Target, a C-type lysozyme inhibitor domain-containing protein from Ideonella: MNRPLLWLALAGLSFAACSGVQASSARYHCEGGLVLQADLTPRAGRVLAGQTWWAVKRLREPAVRYRDDKKIVTLAMMGRRATWQEGNGPVLNCELVQPDFPHKF

Starting binder, a 73-residue minibinder: MSEKEIEEKAKEIMKEIYKIRDKAKGKNPEEIEEYIAELEQLENELFKLFFHYGRPDDYDYYYKQIEEIFESL

Folding the sequences together gives this model.
Amino acid sequence: MNRPLLWLALAGLSFAACSGVQASSARYHCEGGLVLQADLTPRAGRVLAGQTWWAVKRLREPAVRYRDDKKIVTLAMMGRRATWQEGNGPVLNCELVQPDFPHKF
Amino acid sequence: MSEKEIEEKAKEIMKEIYKIRDKAKGKNPEEIEEYIAELEQLENELFKLFFHYGRPDDYDYYYKQIEEIFESL
């Protein structure tokens, strides 16, 4: 049994399952070559930006926006486009990639 | 899936959400927990529907209704 690798994979899956629902995954390609991996539920999720994971929560707003507790990052989604901002940095325009992640686990 | 088919599926999911809200109404916290879990699963199915078809703005309309349902419990 590949326990170290299996535990890492299960820990990732357990993170998504801790909300009681399975997250929906999307990959975005942003300006400047940044790649985002977003794993989202209606209320919460996580975003991998570069090598940093951000735990995020859905904002109570008309727009579909997710933010971390310390208000450092913001992911905003509109159709197949998104924007990503870290701190007071530039707002990056992002596009949804057509990924091959429709696999069920 | 066509826009009409997506809308019809969303309406079906919302009907189930309201049925569960009605069953959960007036229950104590221990009794309501199972119903909350069912609501969360249905909410996620609705989110997945619009998320996978690139229409998160359309989900926003339902998100507000569902938020009000959770607040009513």

The site combined a largely nonpolar patch, around target L40, P42 and M77, with the positively charged R43, R58 and R60. The binder's second helix lay against the patch and the target's G20–A26 stretch, while its third helix faced the arginines and reached V64 and M77 through P56. Every structure and binding outcome here was predicted by computer, and none was measured. Each trial altered the incumbent, the best design up to that point, and was compared with it.

Trial 1 made the binder replacements F47→V and K48→H in the second helix. F47 had rested on target L40, T41 and P42, while K48 only grazed S24. Predicted affinity decreased, and the model could not place the binder reliably. Valine probably could not span the surface the ring had covered, though histidine may have contributed.

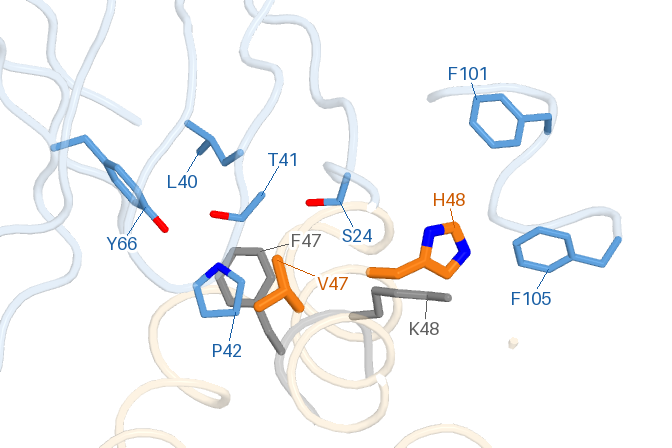
F47→V and K48→H near target S24, L40, T41 and P42, with old side chains gray, new ones orange and target residues blue. The close-ups each come from a single predicted structure, whose polar contacts are dashed; the text goes by what most predictions agree on, which may be fewer bonds.

Trial 2 paired F47→V with Q41→L, replacing a glutamine that hydrogen-bonded to the backbone of target G20. The variant ranked lower, with no dependable binding geometry. A leucine side chain cannot form that bond, so the pair may have sacrificed both polar and nonpolar contact.

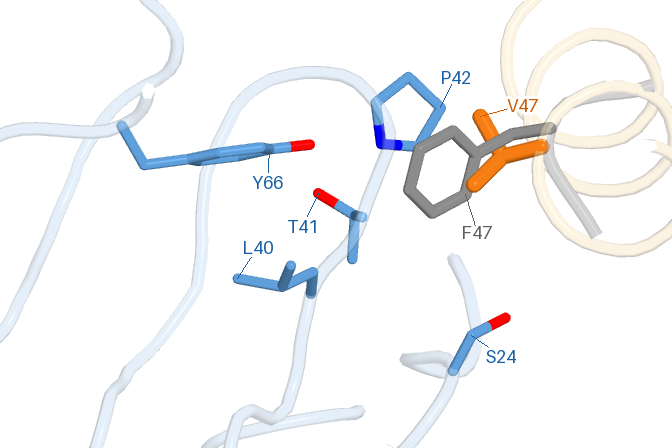
F47→V near target L40, T41 and P42, with the variant laid onto the earlier design's pose.

Trial 3 tried F51→T and Y63→Q. F51, in the second helix, had covered target S24, S25, A26, L40 and M77, and Y63, in the third, had leaned on R58. The modelled interaction got weaker and the pose became uncertain. Exchanging both rings for smaller polar groups likely left too little surface to bury.

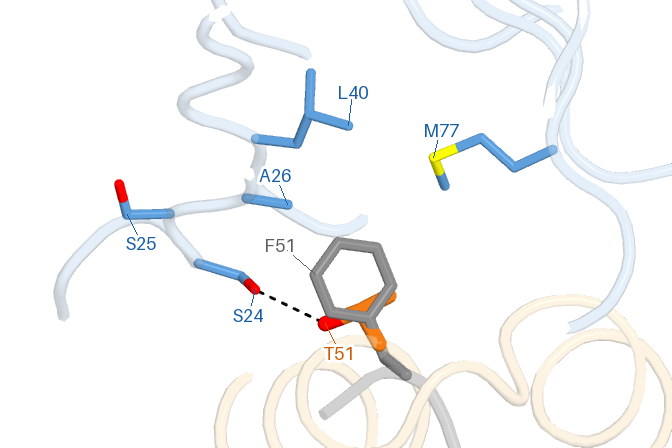
F51→T beside target S24, S25, A26, L40 and M77.

In trial 4 the replacements were N44→Y and E71→I. N44 had fitted against target V21 and P42 and hydrogen-bonded to the Q22 backbone, while E71 formed a salt bridge with R60. Predicted binding was reduced, and no trustworthy pose emerged. Tyrosine may have been too bulky for the asparagine's place, and isoleucine offered arginine no countercharge.

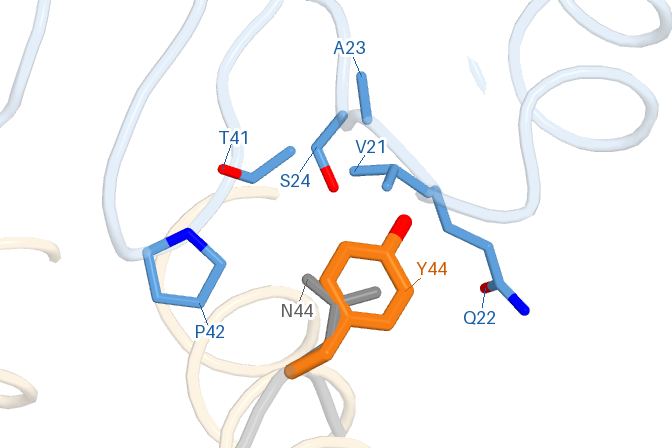
N44→Y near target V21, Q22 and P42.

Trial 5 combined Q41→Y, at the hydrogen bond to target G20, with F51→I, at the ring lying between S24 and M77. By the model, this variant was less likely to bind, and its placement was unresolved. Branched isoleucine may fit poorly where a flat ring lay, but tyrosine could also have disrupted the backbone bond.

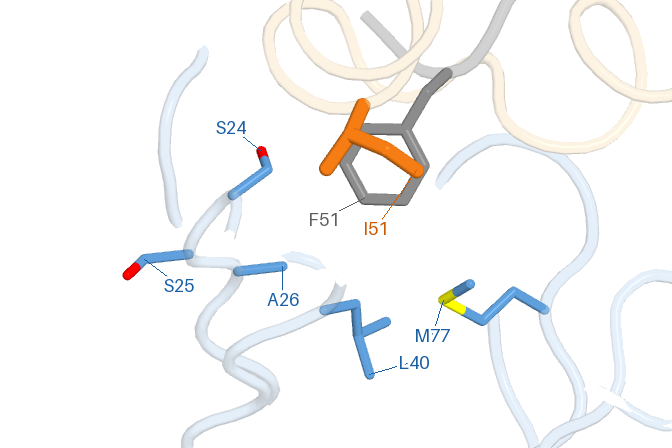
F51→I with target S24, S25, A26, L40 and M77.

Trial 6 altered the third helix with D57→E, D60→A and E71→D. D57 had only brushed target V64, M77 and M78. D60 had paired with R58 and touched P62, and E71 had paired with R60. Predicted affinity increased, and the variant became the incumbent.

The binder shifted, and F51 lost contact with L40. E57 now hydrogen-bonded to the G79 backbone, A60 kept the P62 contact without the salt bridge, and D71 still paired with R60. Glutamate's extra reach may have helped, as may alanine's preference for helices, but their effects were not separated.

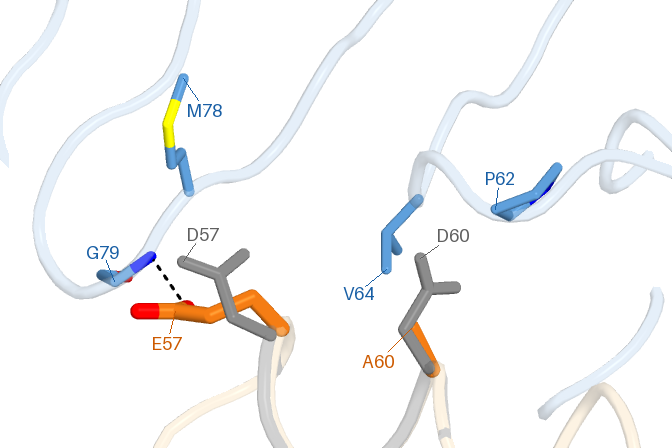
D60→A and D57→E near target P62, V64, M78 and G79, with the earlier binder laid onto the variant's pose.

Trial 7 introduced L42→I and F51→V. Binder L42 had no lasting target contact, whereas F51 lay on S24, S25, A26 and M77. The design ranked lower. I42 stayed clear of the target and V51 merely skimmed M77 and P99, suggesting that valine was too short to fill the ring's place.

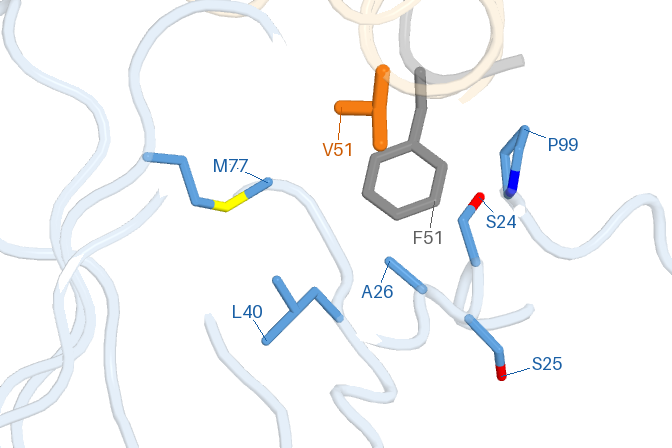
F51→V near target S24, S25, A26, M77 and P99.

Trial 8 made E43→D in the second helix and Y63→F in the third. Binder E43 had touched target P42 and formed a salt bridge with R43, and Y63 had rested on R58. The modelled interaction got much stronger, making this the incumbent.

D43 kept the same partners, F63 packed against R43 and R60 as well as R58, and P56 regained V64. Arginine's flat charged group and aliphatic stem both pack well against aromatic rings. Losing the hydroxyl may have let this ring settle among them, although the shorter acid could also have helped.

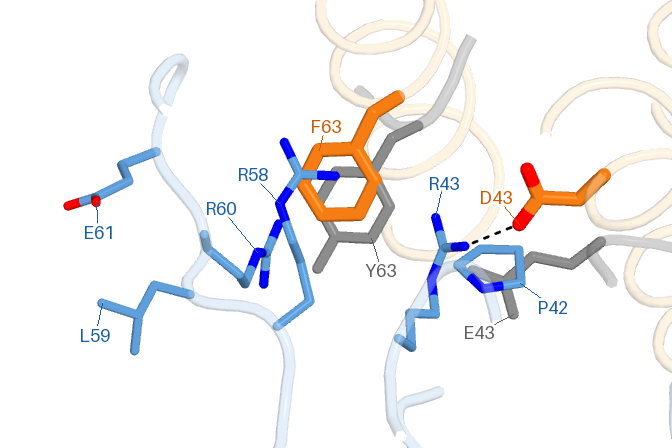
Y63→F and E43→D with target P42, R43, R58 and R60.

Trial 9 brought together F47→V, Y59→L and D71→L. F47 had covered target L40, T41 and P42, Y59 in the third helix had lightly touched P42, R43 and R58, and D71 had paired with R60. Predicted affinity fell sharply, leaving no reliable pose. Losing both the ring's packing and a salt bridge was a plausible cause.

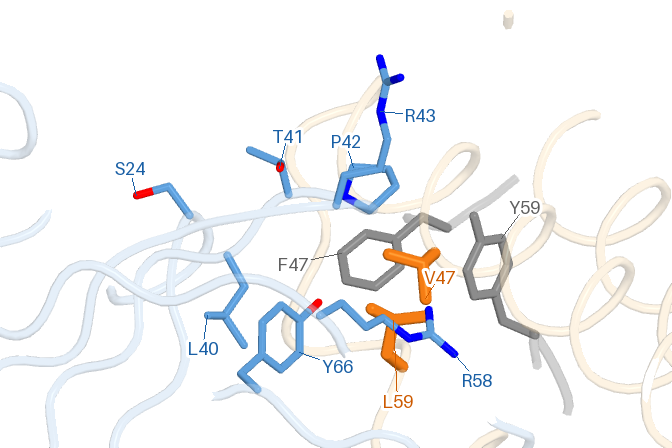
F47→V and Y59→L near target L40, T41, P42, R43 and R58.

Trial 10 revisited the same aromatic residues, beside target P42, with F47→L and Y59→A. Predicted binding was greatly reduced, and the model again settled on no arrangement. Since Y59 had made little contact, the likelier explanation was that even leucine could not stand in for F47, though that replacement was never tested alone.

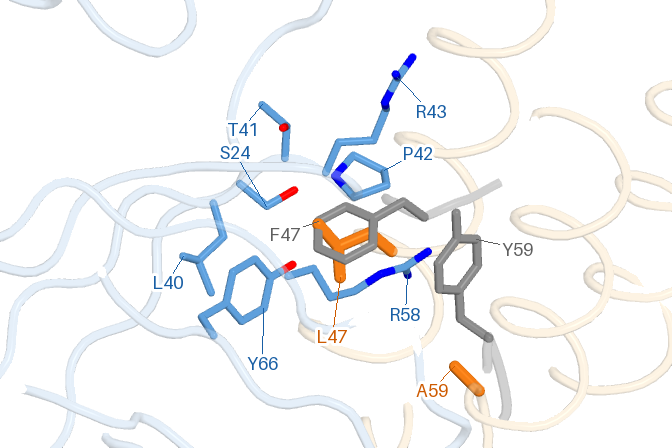
F47→L and Y59→A near target L40, T41, P42, R43 and R58.

Trial 11 tested F50→E, at a second-helix position without steady target contact, and F63→Y, at the ring among R43, R58 and R60. The variant ranked far lower. The pose moved, and Y63 left R43 to lie against R58, R60, E61 and P62. Binder D43 lost its salt bridge, H52 its hydrogen bond to S24, and P56 its contact with V64.

This agreed with the hydroxyl being unfavorable. However, E50, which also stayed off the target, may have disturbed the binder's own packing.

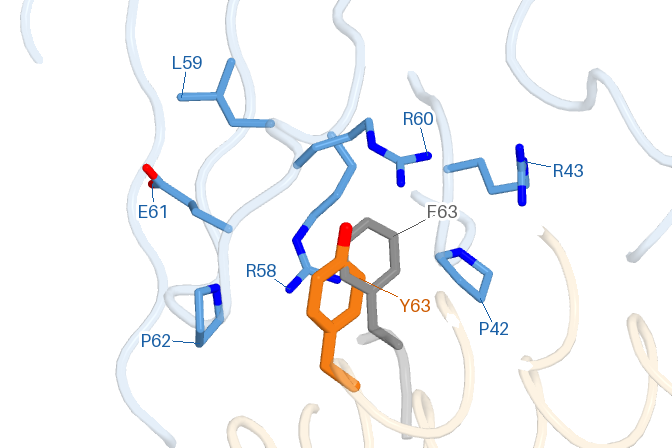
F63→Y with target R43, R58, R60, E61 and P62.

Trial 12 comprised Q41→E, F51→Y and F63→T. Q41 had bonded to the target's G20 backbone, F51 had covered the surface around A26, L40 and M77, and F63 had sat among the arginines. The model judged binding much less likely and gave no credible pose. Any of these could have mattered: glutamate lacks glutamine's hydrogen-bond donor, tyrosine brings a hydroxyl to a largely nonpolar patch, and threonine has no ring.

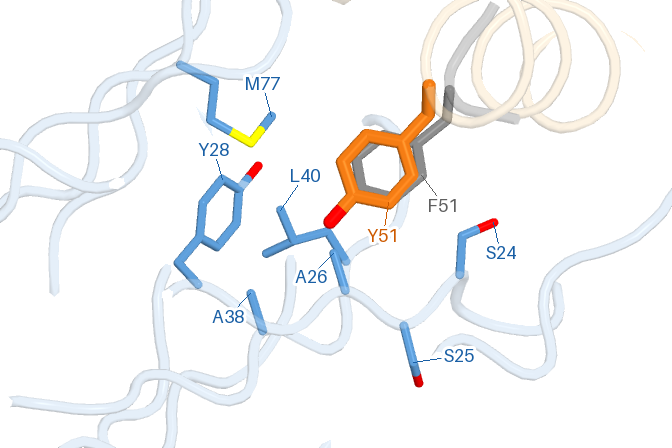
F51→Y near target S24, S25, A26, L40 and M77.

Trial 13 placed A60→Q and E67→F in the third helix. A60 had touched target P62, while E67 lay against R60 and formed salt bridges with it and R43. The modelled interaction got far weaker, with the binder's position in doubt. Phenylalanine probably could not compensate for the lost charge pairing, and glutamine may have crowded P62.

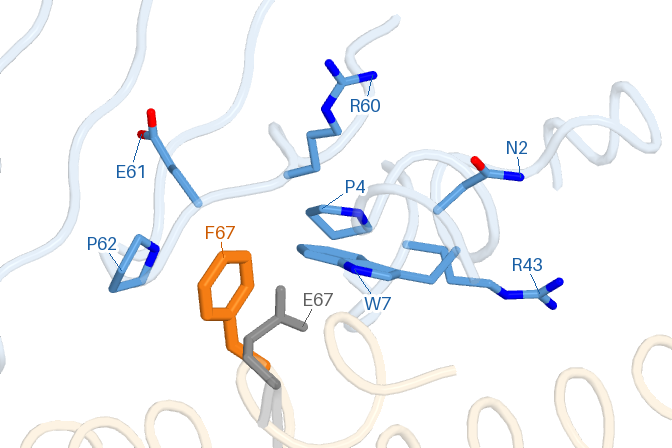
E67→F near target R43, R60 and P62.

Trial 14 made G54→A, in the loop between the second and third helices, and Y59→E. G54 had grazed target F105, and Y59 had made only glancing contact with P42, R43 and R58. Predicted binding improved, and this design took over as incumbent.

A54 packed against R80, E59 formed a salt bridge with R58, and P56 gained M78, although binder H52 lost its bond to S24 and F63 its contact with R60. The acid likely supplied the countercharge R58 had lost with D60→A, while the new methyl group may have added useful packing.

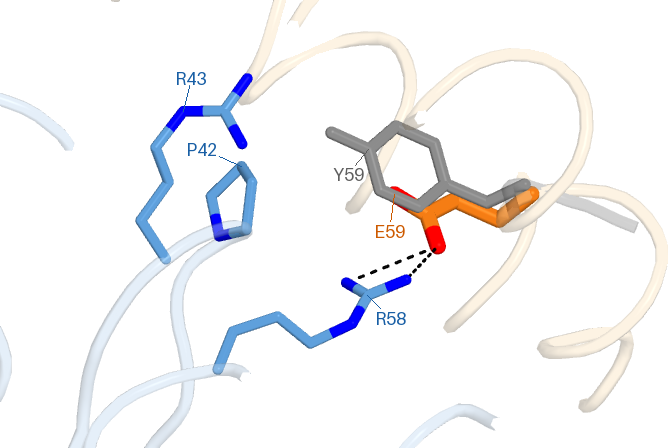
Y59→E beside target P42, R43 and R58.

Trial 15 involved E33→D, I36→P and E67→D. The first two positions, in the second helix, had no regular target contact, while E67 both packed and formed salt bridges with R43 and R60. Predicted affinity was about the same, so the incumbent stayed. D67 kept the salt bridges without the packing, suggesting that charge mattered more than length. Proline usually disrupts helices, so its apparent tolerance was no general endorsement.

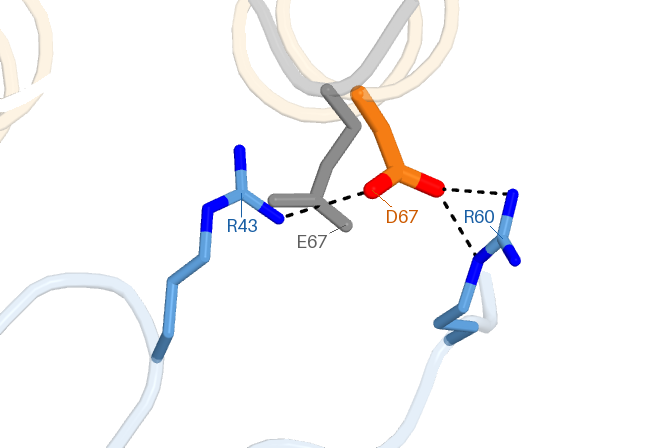
E67→D with target R43 and R60.

Trial 16 joined S2→T, away from the interface near the binder's N-terminus, with F51→L, at the ring covering target S24, S25, A26, L40 and M77. Predicted binding was essentially unchanged, and the incumbent remained. L51 retained only M77, and binder D43 lost its salt bridge to R43 and F63 its packing there. F47 gained S24, perhaps partly compensating.

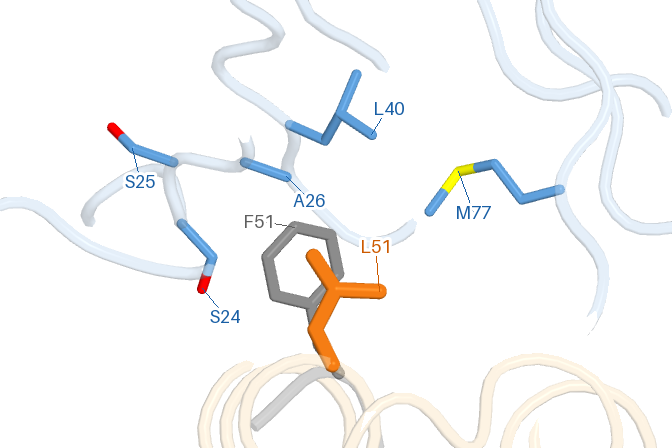
F51→L near target S24, S25, A26, L40 and M77.

Trial 17 repeated F51→L on that same patch, now with I66→T at a third-helix residue that grazed target R43. This combination ranked lower. L51 again held only M77, and T66 still grazed R43. Comparison with trial 16 pointed toward threonine, possibly through poorer helix stability, but the contacts did not explain the difference.

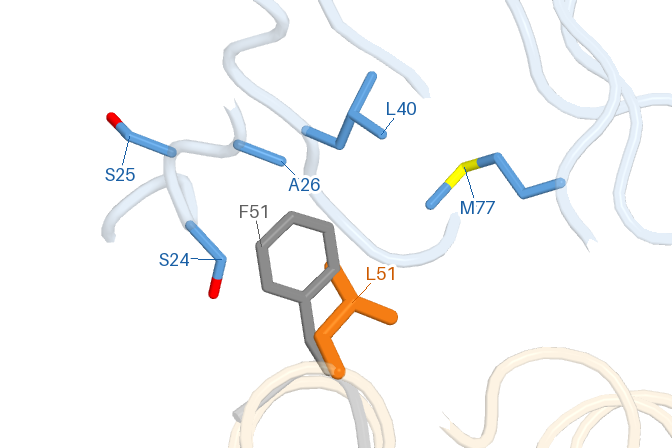
F51→L with target S24, S25, A26, L40 and M77.

Trial 18 tried D43→L, E59→D and F70→Y. Binder D43 had touched target P42 and paired with R43, E59 had paired with R58, and F70 in the third helix had packed on R43. Predicted affinity decreased.

L43 kept P42 but could form no salt bridge, and D59 kept R58. Y70 scarcely reached R43, and F63 lost it. Binder E40 picked up packing and a salt bridge with R43, apparently too little to offset the losses around that arginine.

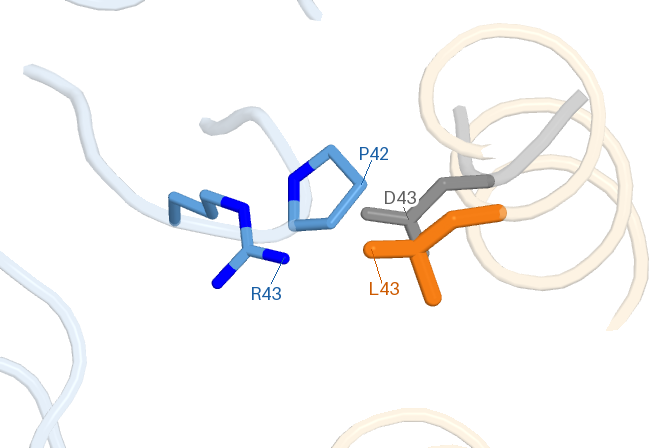
D43→L beside target P42 and R43.

Trial 19 made I32→K, at a second-helix position with no persistent target contact, and F70→L, at the ring against R43. The ranking hardly moved, and the incumbent was kept. K32 stayed off the target and L70 only brushed R43, suggesting that this ring's contact was dispensable.

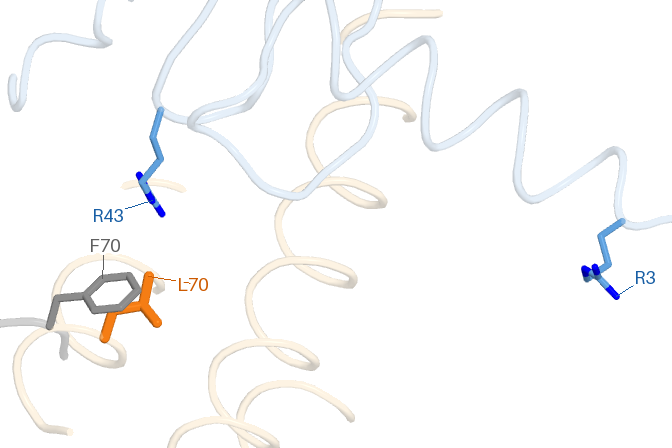
F70→L near target R3 and R43.

The best design was that of trial 14, which ranked far higher than the start and had a confidently predicted interface. It carried E43→D, G54→A, D57→E, Y59→E, D60→A, Y63→F and E71→D.

Final binder: MSEKEIEEKAKEIMKEIYKIRDKAKGKNPEEIEEYIAELEQLDNELFKLFFHYARPEDEAYYFKQIEEIFDSL

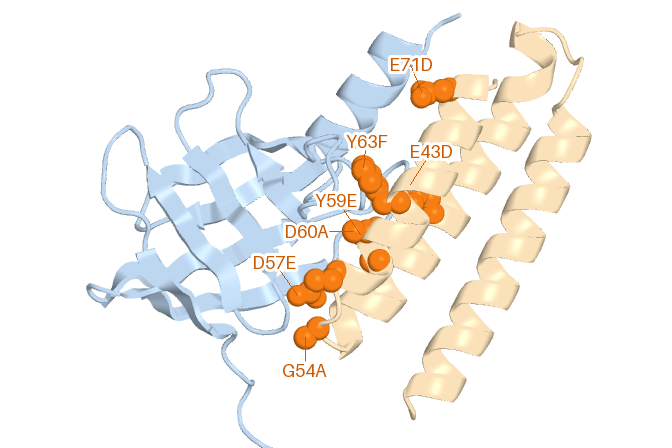
The final complex, with the target pale blue, the binder pale orange and side chains that differ from the start as orange spheres.

Taken together, the predictions favored phenylalanine at binder 47 and 51, covering the target's L40–P42 and A26–M77 surfaces, with leucine at 51 tolerated in one setting. Around these rings, the preferred design kept Q41, N44 and E57 for hydrogen bonds to the target backbone, and compact A54, P56 and A60 for close packing. Against the arginines, the predictions favored phenylalanine at 63 and acids at 43, 59, 67 and 71, with either acid serving at 67 and some freedom at 70.

They disfavored variants with small or β-branched residues at 47 or 51, polar groups at 63, or hydrophobic residues in place of those acids. Because replacements always came in groups, these preferences were firmer as an overall pattern than at any single position.